# An antibody interface on a LuxR-type helix-turn-helix domain

This site poses a mixed chemical problem: its helices interleave nonpolar side chains with polar ones, and the flanking loops expose backbone groups. A binder must cover the nonpolar surface without burying polar atoms unpaired. The target is an HTH luxR-type domain-containing protein from Burkholderiaceae, and the binder is an antibody Fv. Every structure and binding outcome here is computed, and none is measured.

Target sequence: MHVGNSTGRHRPKALPSVHSPPAKASLSARELTIAQLVISGRSSKEIAKALAISPATVRKHRENIFRRVGVHSAVQLSVWWSQP

Starting Fv: VH: QVQLLESGAVLARPGTSVKISCKASGFTFSRYAMHWVKQRPGQGLEWIGGNYIAFGRTMYDPKFQGRVTITADTSTSTVFMELSSLRSEDTAVYYCARGNIFSFDYWGQGTLVTVSS VL: DIQMTQSPSSLSASVGDRVTITCKASQDVFNFLSWYQQKPEKAPKSLIYYASRLADGVPSRFSGSGSGTDYTLTISSLQPEDFATYYCLQIFFLLLTFGGGTKVEIK

This is the structural model for those sequences.
Amino acid sequence: MHVGNSTGRHRPKALPSVHSPPAKASLSARELTIAQLVISGRSSKEIAKALAISPATVRKHRENIFRRVGVHSAVQLSVWWSQP
Amino acid sequence: QVQLLESGAVLARPGTSVKISCKASGFTFSRYAMHWVKQRPGQGLEWIGGNYIAFGRTMYDPKFQGRVTITADTSTSTVFMELSSLRSEDTAVYYCARGNIFSFDYWGQGTLVTVSS
Amino acid sequence: DIQMTQSPSSLSASVGDRVTITCKASQDVFNFLSWYQQKPEKAPKSLIYYASRLADGVPSRFSGSGSGTDYTLTISSLQPEDFATYYCLQIFFLLLTFGGGTKVEIK
């Protein structure tokens, strides 16, 4: 095992190989509920009304869901949910 | 060809535990949720819980919370249900089912669990 | 916790009749509702998903409709092989709920 830097200083433990499989998406129960509503074609405003939360809160959850899953649209989220 | 093959019938005494299994084949196991459904003789279907494998979550109907454990072994494509503190009303057929976002599209053949003193 | 009220609990009908079965949810399930047929001693079989979409291999006499809290399964012309018990399932929240079932008997 090779450990060391050009200055002899040990940097913090390097991350595993860049070829590590992507972490599985881990969504909370609330995030999964919002994801279902997004896939059903509801807007953030409609989801906010359905769940009695603010539209800003829905948009934040939506951004988090998309980021954690690695998608950029409801269509892509729908495809992700039906694939391995 | 999608198949869900459940373990064999069980005869158990009250107060003990039972663990039954459902082996999946013909699909990517980790992509789906695997659910357990109870049906007492002559009665309707009752959802027990589900292991949402892709999301790392297991959900239970509150009626069964604390007595049931649902687990999955991805290396063998097998989902398990363990039910503890068995009672006579636990006598039922237990189905496993594969869930997608919309429905339970495939079902096991059912496992009869009989609880008698 | 979502309650599903399915009605009627049983019915008798003649071959050729139009049969209607309803499920009412205690709150909106956003069309995440499915219908199943179960014959005695058999596992359930998927009929309808997402409120109105016909599962593969299911005869076109079966149809689903509804939205919000009110959903309907219709058999347009009842056949002898349709003698069975029918269940709805809400699959919206991760705490799923079956309706109580409707037993369809052929006169």
């Amino acid at each position: 095992m090779h450990v060391g830097n050009s200055t002899g200083r040990h940097r913090p433990k390097a991350l595993p190989s860049v070829h590590s499989p992507p972490a599985k998406a881990s969504l909370s129960a609330r995030e999964l509920t919002i994801a279902q509503l997004v896939i059903s074609g509801r807007s953030s405003k409609e989801i906010a009304k359905a769940l009695a939360i603010s539209p800003a809160t829905v948009r934040k959850h939506r951004e988090n869901i998309f980021r954690r899953v690695g998608v950029h649209s409801a269509v892509q989220l729908s495809v992700w949910w039906s694939q391995p | 060809q999608v198949q869900l093959l459940e373990s064999g019938a069980v005869l158990a005494r009250p107060g003990t535990s039972v663990k039954i299994s459902c082996k999946a084949s013909g699909f990517t196991f980790s992509r789906y949720a695997m659910h357990w459904v109870k049906q007492r003789p002559g009665q309707g279907l009752e959802w027990i819980g589900g292991n949402y494998i892709a999301f790392g979550r297991t959900m239970y109907d509150p009626k069964f919370q604390g007595r049931v454990t649902i687990t999955a072994d991805t290396s063998t494509s097998t989902v398990f249900m363990e039910l503890s503190s068995l009672r006579s009303e636990d006598t039922a057929v237990y189905y496993c089912a594969r869930g997608n976002i919309f429905s339970f599209d495939y079902w096991g053949q059912g496992t009869l669990v009989t609880v008698s003193s | 916790d979502i309650q599903m009220t399915q009605s009627p609990s049983s019915l008798s009908a003649s071959v050729g009749d139009r049969v209607t079965i309803t499920c009412k949810a205690s709150q909106d399930v956003f069309n995440f509702l499915s219908w199943y047929q179960q014959k005695p001693e058999k596992a359930p079989k998927s009929l309808i998903y997402y409120a109105s979409r016909l599962a593969d291999g299911v005869p076109s006499r079966f149809s689903g409709s509804g939205s919000g809290t009110d959903y309907t399964l219709t058999i347009s012309s009842l056949q002898p092989e349709d003698f069975a018990t029918y269940y709805c399932l809400q699959i919206f929240f991760l705490l799923l709920t079956f309706g109580g079932g409707t037993k369809v008997e052929i006169k």

Binder residues carry HC (heavy chain) or LC (light chain), and unprefixed residues belong to the target. Numbering is sequential along each chain. Each mutant is compared with the template, the best design so far.

## The helical face and its borders

The first mutant, LC F30Y with LC F32L, is predicted to be severely damaging. In the template, LC F30 rests on L37, R42 and A50, while LC F32 covers Q36 and S40. The mutant has no reliable pose, so the added hydroxyl and the lost ring cannot be judged separately.

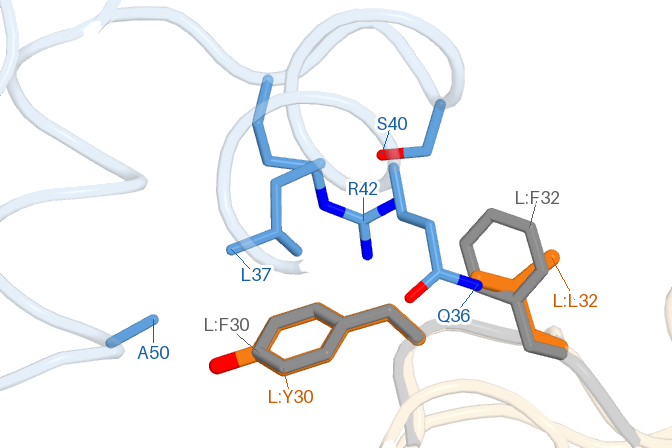
LC F30Y and LC F32L overlaid on the template pose near Q36, L37 and R42, with old side chains gray, new ones orange and target residues blue. Here and below, any dashes link polar atoms that lie close in one sampled model; the text counts only contacts that most of the models share.

HC S30T with HC R31G is also predicted to be very damaging. HC S30 has no lasting contact, and HC R31 only grazes W81, S82 and Q83. Such light contacts do not explain why the pose becomes uncertain, although glycine may loosen CDR-H1.

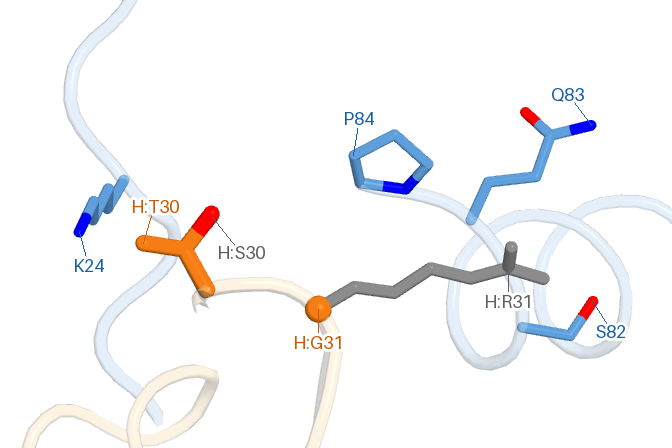
HC S30T and HC R31G overlaid near S82, Q83 and P84.

Pairing LC F32L with LC F93D gives a strongly damaging prediction and no dependable pose. The ring over Q36 and S40 is again removed, and a carboxylate replaces a phenylalanine that brushes Q36. Either could be responsible.

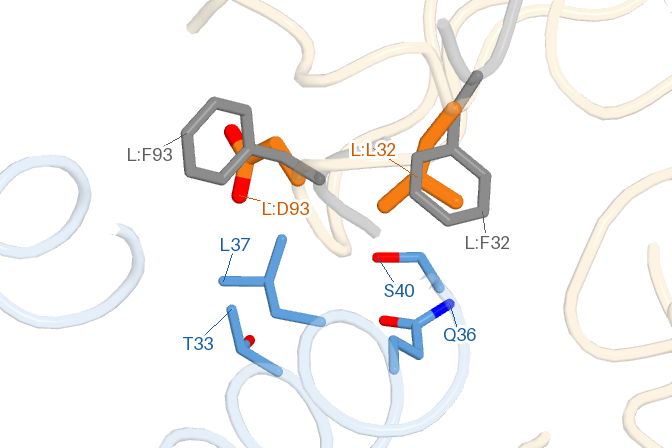
LC F32L and LC F93D beside T33, Q36, L37 and S40.

HC R31L with HC F55Y is predicted to be highly damaging. HC R31 loses its charge, and HC F55, seated against L32, W80 and W81, gains a hydroxyl. That nonpolar cluster may accommodate the hydroxyl poorly, but no trustworthy pose shows this.

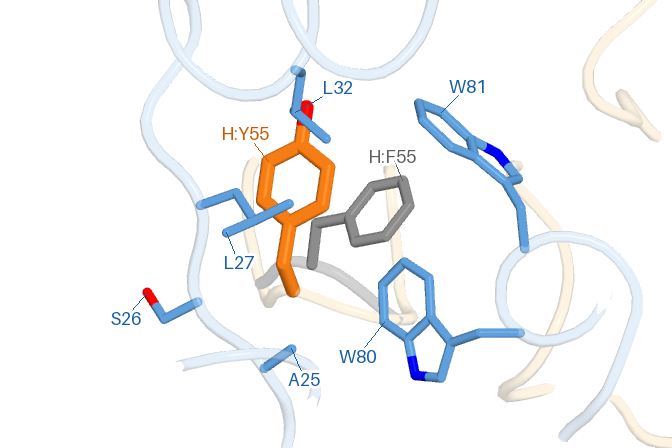
HC F55Y overlaid near L32, W80 and W81.

For LC F92E with LC F93D, the prediction is again severely damaging, with the pose unresolved. LC F92 lies across T33, Q36 and L37, its backbone hydrogen-bonding to Q36. Adjacent carboxylates would plausibly be costly to desolvate against this uncharged patch.

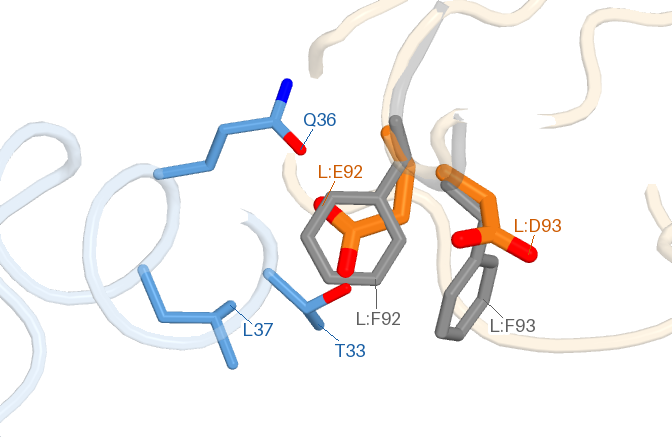
LC F92E and LC F93D overlaid near T33, Q36 and L37.

## The target loops and the neighboring helix

HC G56L with HC D105R is predicted to be advantageous. Neither original residue holds a contact, whereas the leucine packs against S26 and the arginine skims P84. HC R98 and HC N100 also gain hydrogen bonds to the backbones of P84 and S82, respectively. The benefit may come from either loop of the target, and both mutations enter the template.

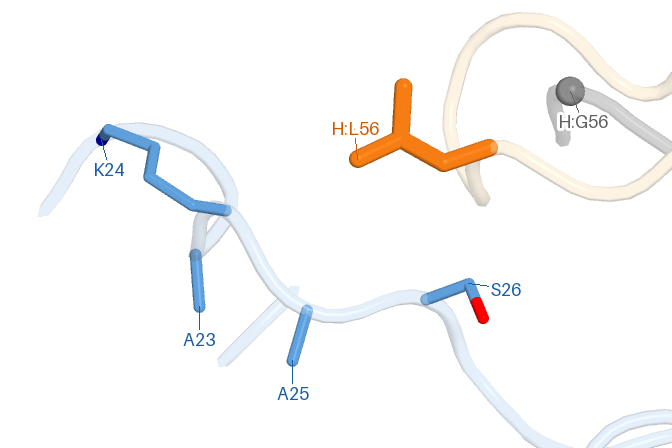
HC G56L beside A23, K24, A25 and S26.

HC Y32F with HC R105L is predicted to be tolerated, with no clear change. The phenylalanine gives up the tyrosine's hydrogen bond to the P84 backbone but packs on Q83 and P84, and the leucine also meets P84. Packing perhaps offsets the lost bond. The template stays.

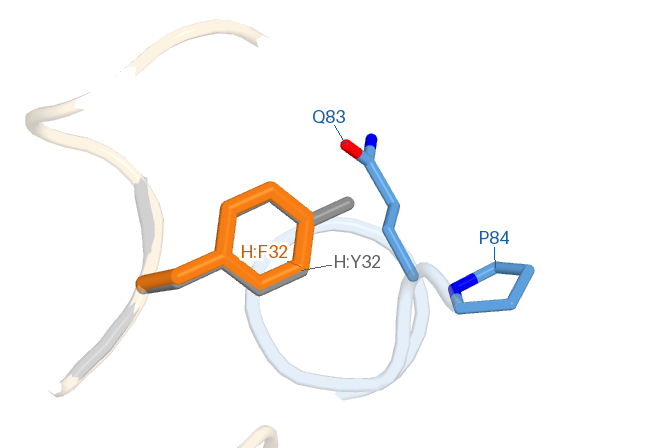
HC Y32F beside Q83 and P84.

Combining HC R31E with LC F92N is predicted to be very damaging, and no credible pose emerges. HC R31 now lies on W80 and bonds to its backbone, where glutamate could not donate a hydrogen bond. Asparagine, meanwhile, offers little nonpolar cover for T33 and L37.

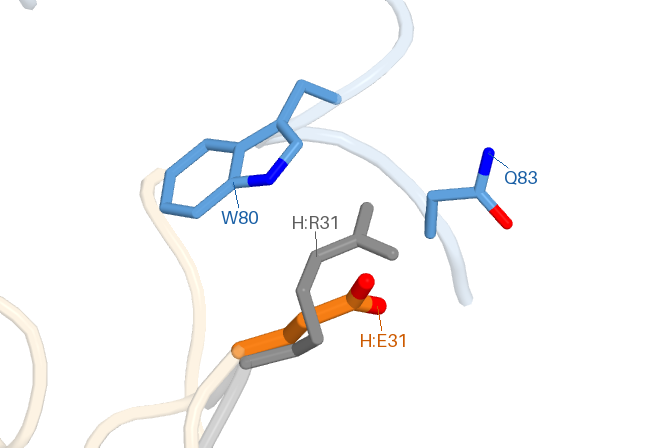
HC R31E overlaid near W80 and Q83.

HC R57K with LC F92Y is predicted to be damaging, though less drastically. Arginine's packing on S28 gives way to glancing lysine contacts with L27, A29 and L32. The tyrosine keeps T33 and L37 but loses Q36. Either loosening could account for the decline.

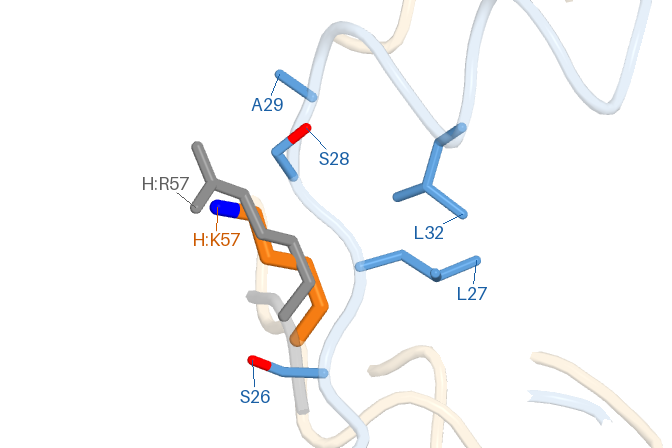
HC R57K near L27, S28, A29 and L32.

## The light chain along the helix

LC F30L with LC F92L is predicted to be advantageous. LC L30 keeps A50 and trades packing on L37 and R42 for a backbone hydrogen bond to R42, while LC L92 only brushes Q36 and L37. HC Y52 gains L32 and W81, and HC R31 gains V79, although heavy-chain hydrogen bonds to S82 and P84 disappear. Smaller nonpolar side chains may let the whole Fv settle differently. Both mutations are carried forward.

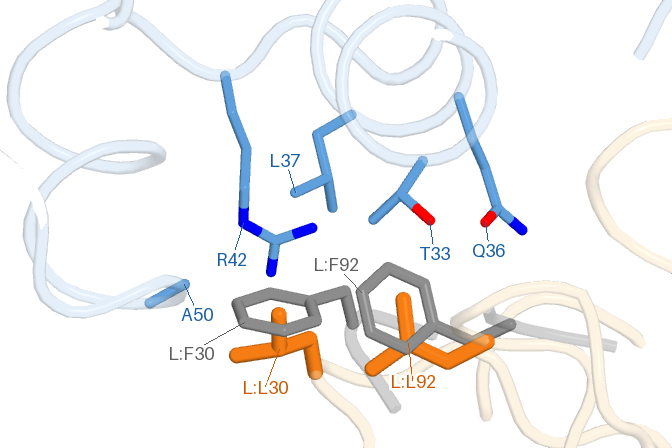
LC F30L and LC F92L beside T33, Q36, L37, R42 and A50.

The prediction for HC S30T with LC F93D is strongly damaging. The threonine loses serine's faint contact with W80, and the aspartate abandons T33 and L51, on which LC F93 now packs. Losing that nonpolar cover is a plausible cause, but neither mutation is tested alone.

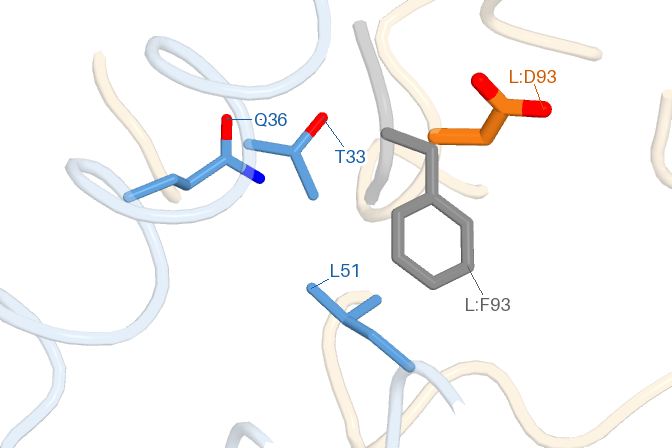
LC F93D near T33, Q36 and L51.

LC I91T with LC L92N is predicted to be severely damaging, leaving the pose undetermined. LC I91 bonds to Q36 through its backbone, which threonine retains in principle. Making both side chains polar may instead unsettle CDR-L3 beside Q36 and L37.

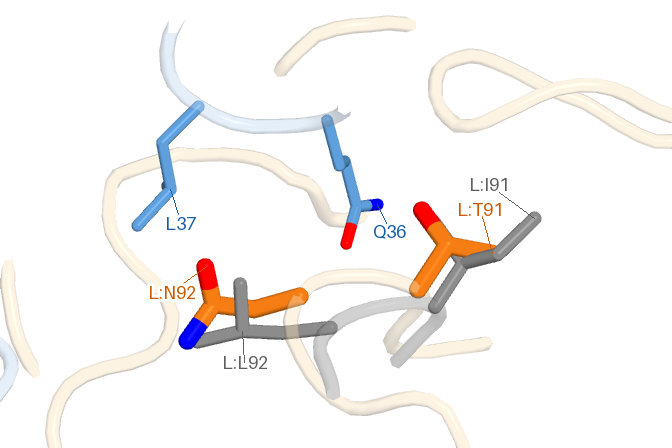
LC I91T and LC L92N overlaid near Q36 and L37.

## CDR-H2 and the loop preceding the helix

HC A54G with HC L56W is predicted to be tolerated, leaving the template in place. Glycine weakens the contact with W80, while tryptophan keeps S26 and reaches P21 and P22. HC R57 loses its bond to the L27 backbone, so gains and losses may cancel.

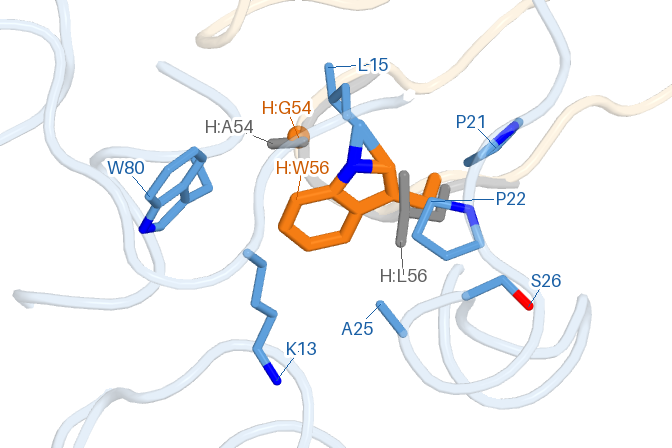
HC A54G and HC L56W near P21, P22, S26 and W80.

HC A54R with HC R57K is likewise predicted to be tolerated. HC R54 stays on W80 and adds hydrogen bonds to the backbones of A23, A25 and W80. The lysine meets A29 but forfeits the L27 bond and L32 packing of HC R57. This apparently even exchange is not adopted.

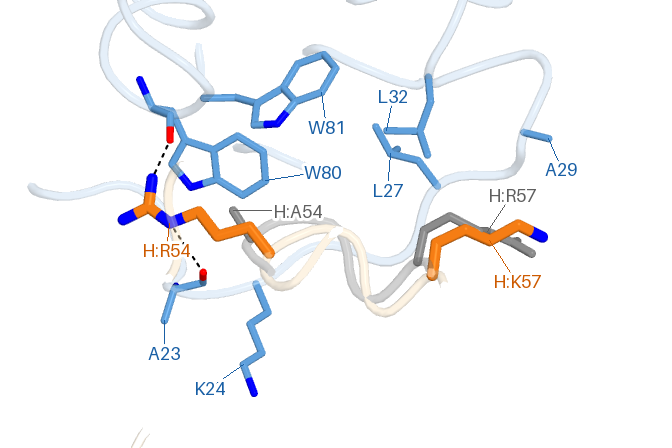
HC A54R and HC R57K near A23, L27, A29, L32 and W80.

## The surface around Q36 and L37

HC G99D with LC L30V is predicted to be damaging. The aspartate loses glycine's slight contact with W81. The shorter valine touches L37 but relinquishes A50 and the R42 bond, and HC I101 leaves S40. These losses seem to outweigh new contacts elsewhere.

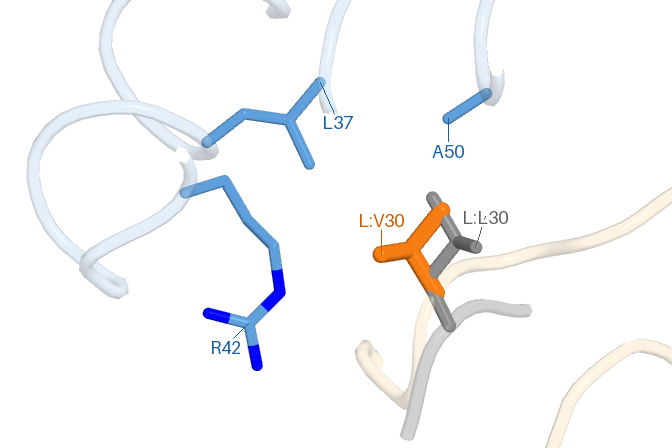
LC L30V near L37, R42 and A50.

For LC Y49P with LC L92Y, the prediction is also damaging. The tyrosine packs on T33 and L37 more fully than leucine, yet HC M59 loses A29 and HC I101 loses S40. The ring may displace the Fv, or the proline, a framework residue with no target contact, may distort the light chain.

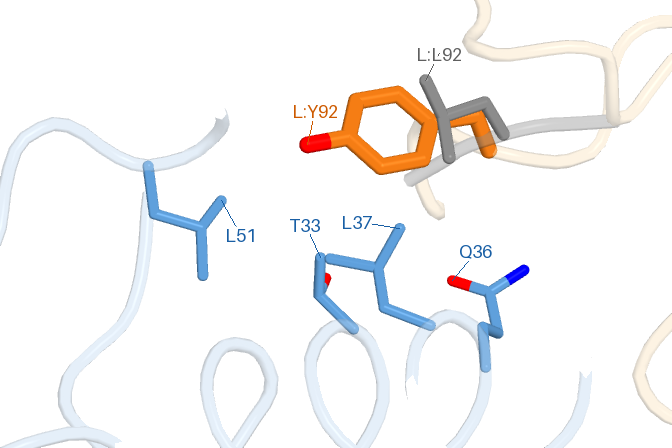
LC L92Y beside T33, Q36, L37 and L51.

HC R105D with LC F32H is predicted to be strongly advantageous. HC 105 returns to aspartate, and neither residue there holds a target contact. LC F32 packs on Q36, L37 and S40, whereas histidine concentrates on Q36, both packing and hydrogen-bonding. HC A54 also gains a backbone bond with A23, and HC L56 reaches P22. A flat, polar ring plausibly suits glutamine, though the reversion may contribute indirectly. Both mutations are kept.

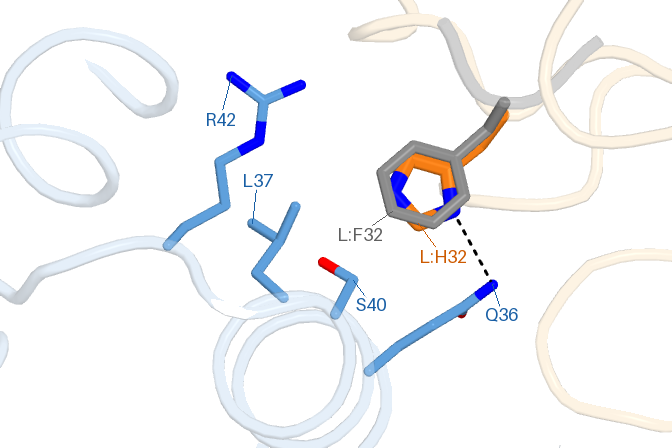
LC F32H beside Q36, L37, S40 and R42.

## The assembled interface

This last template is the best design overall, with a confidently modelled interface and a large predicted improvement over the start. It retains HC G56L, LC F30L, LC F32H and LC F92L.

Final Fv: VH: QVQLLESGAVLARPGTSVKISCKASGFTFSRYAMHWVKQRPGQGLEWIGGNYIAFLRTMYDPKFQGRVTITADTSTSTVFMELSSLRSEDTAVYYCARGNIFSFDYWGQGTLVTVSS VL: DIQMTQSPSSLSASVGDRVTITCKASQDVLNHLSWYQQKPEKAPKSLIYYASRLADGVPSRFSGSGSGTDYTLTISSLQPEDFATYYCLQILFLLLTFGGGTKVEIK

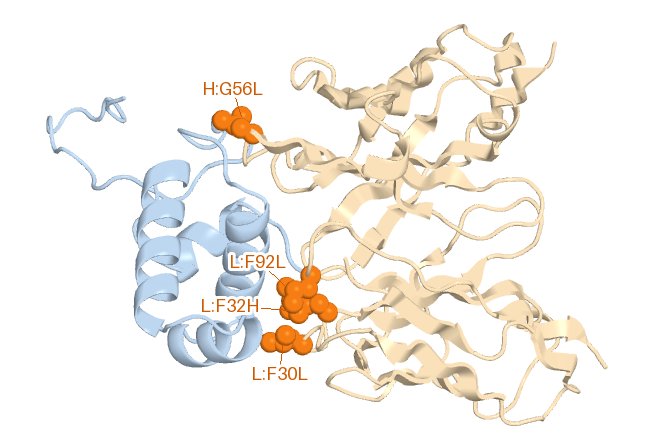
The final complex, with the target pale blue, the binder pale orange and side chains that differ from the start as orange spheres.

The predictions favor nonpolar cover for the L32, W80 and W81 cluster, supplied by HC Y52, HC F55 and HC I101. On the neighboring loop, they favor a bulky hydrophobe at HC 56 against P22 and S26, with HC R57 bonding to S26 and the L27 backbone. HC R31 similarly serves as a donor to the V79 backbone.

Along the helix, Q36 is the polar focus, engaged by LC H32 and by the backbones of LC I91 and HC I101. Around it, the predictions favor leucine at LC 30 against R42 and A50, leucine at LC 92 over T33 and L37, and phenylalanine at LC 93 against L51.

They disfavor acidic or small polar residues at LC 91 to 93, tyrosine at LC 92, leucine at LC 32, and the tested replacements of HC S30 and HC R31. Because all mutations come in pairs, each single-position preference remains an inference.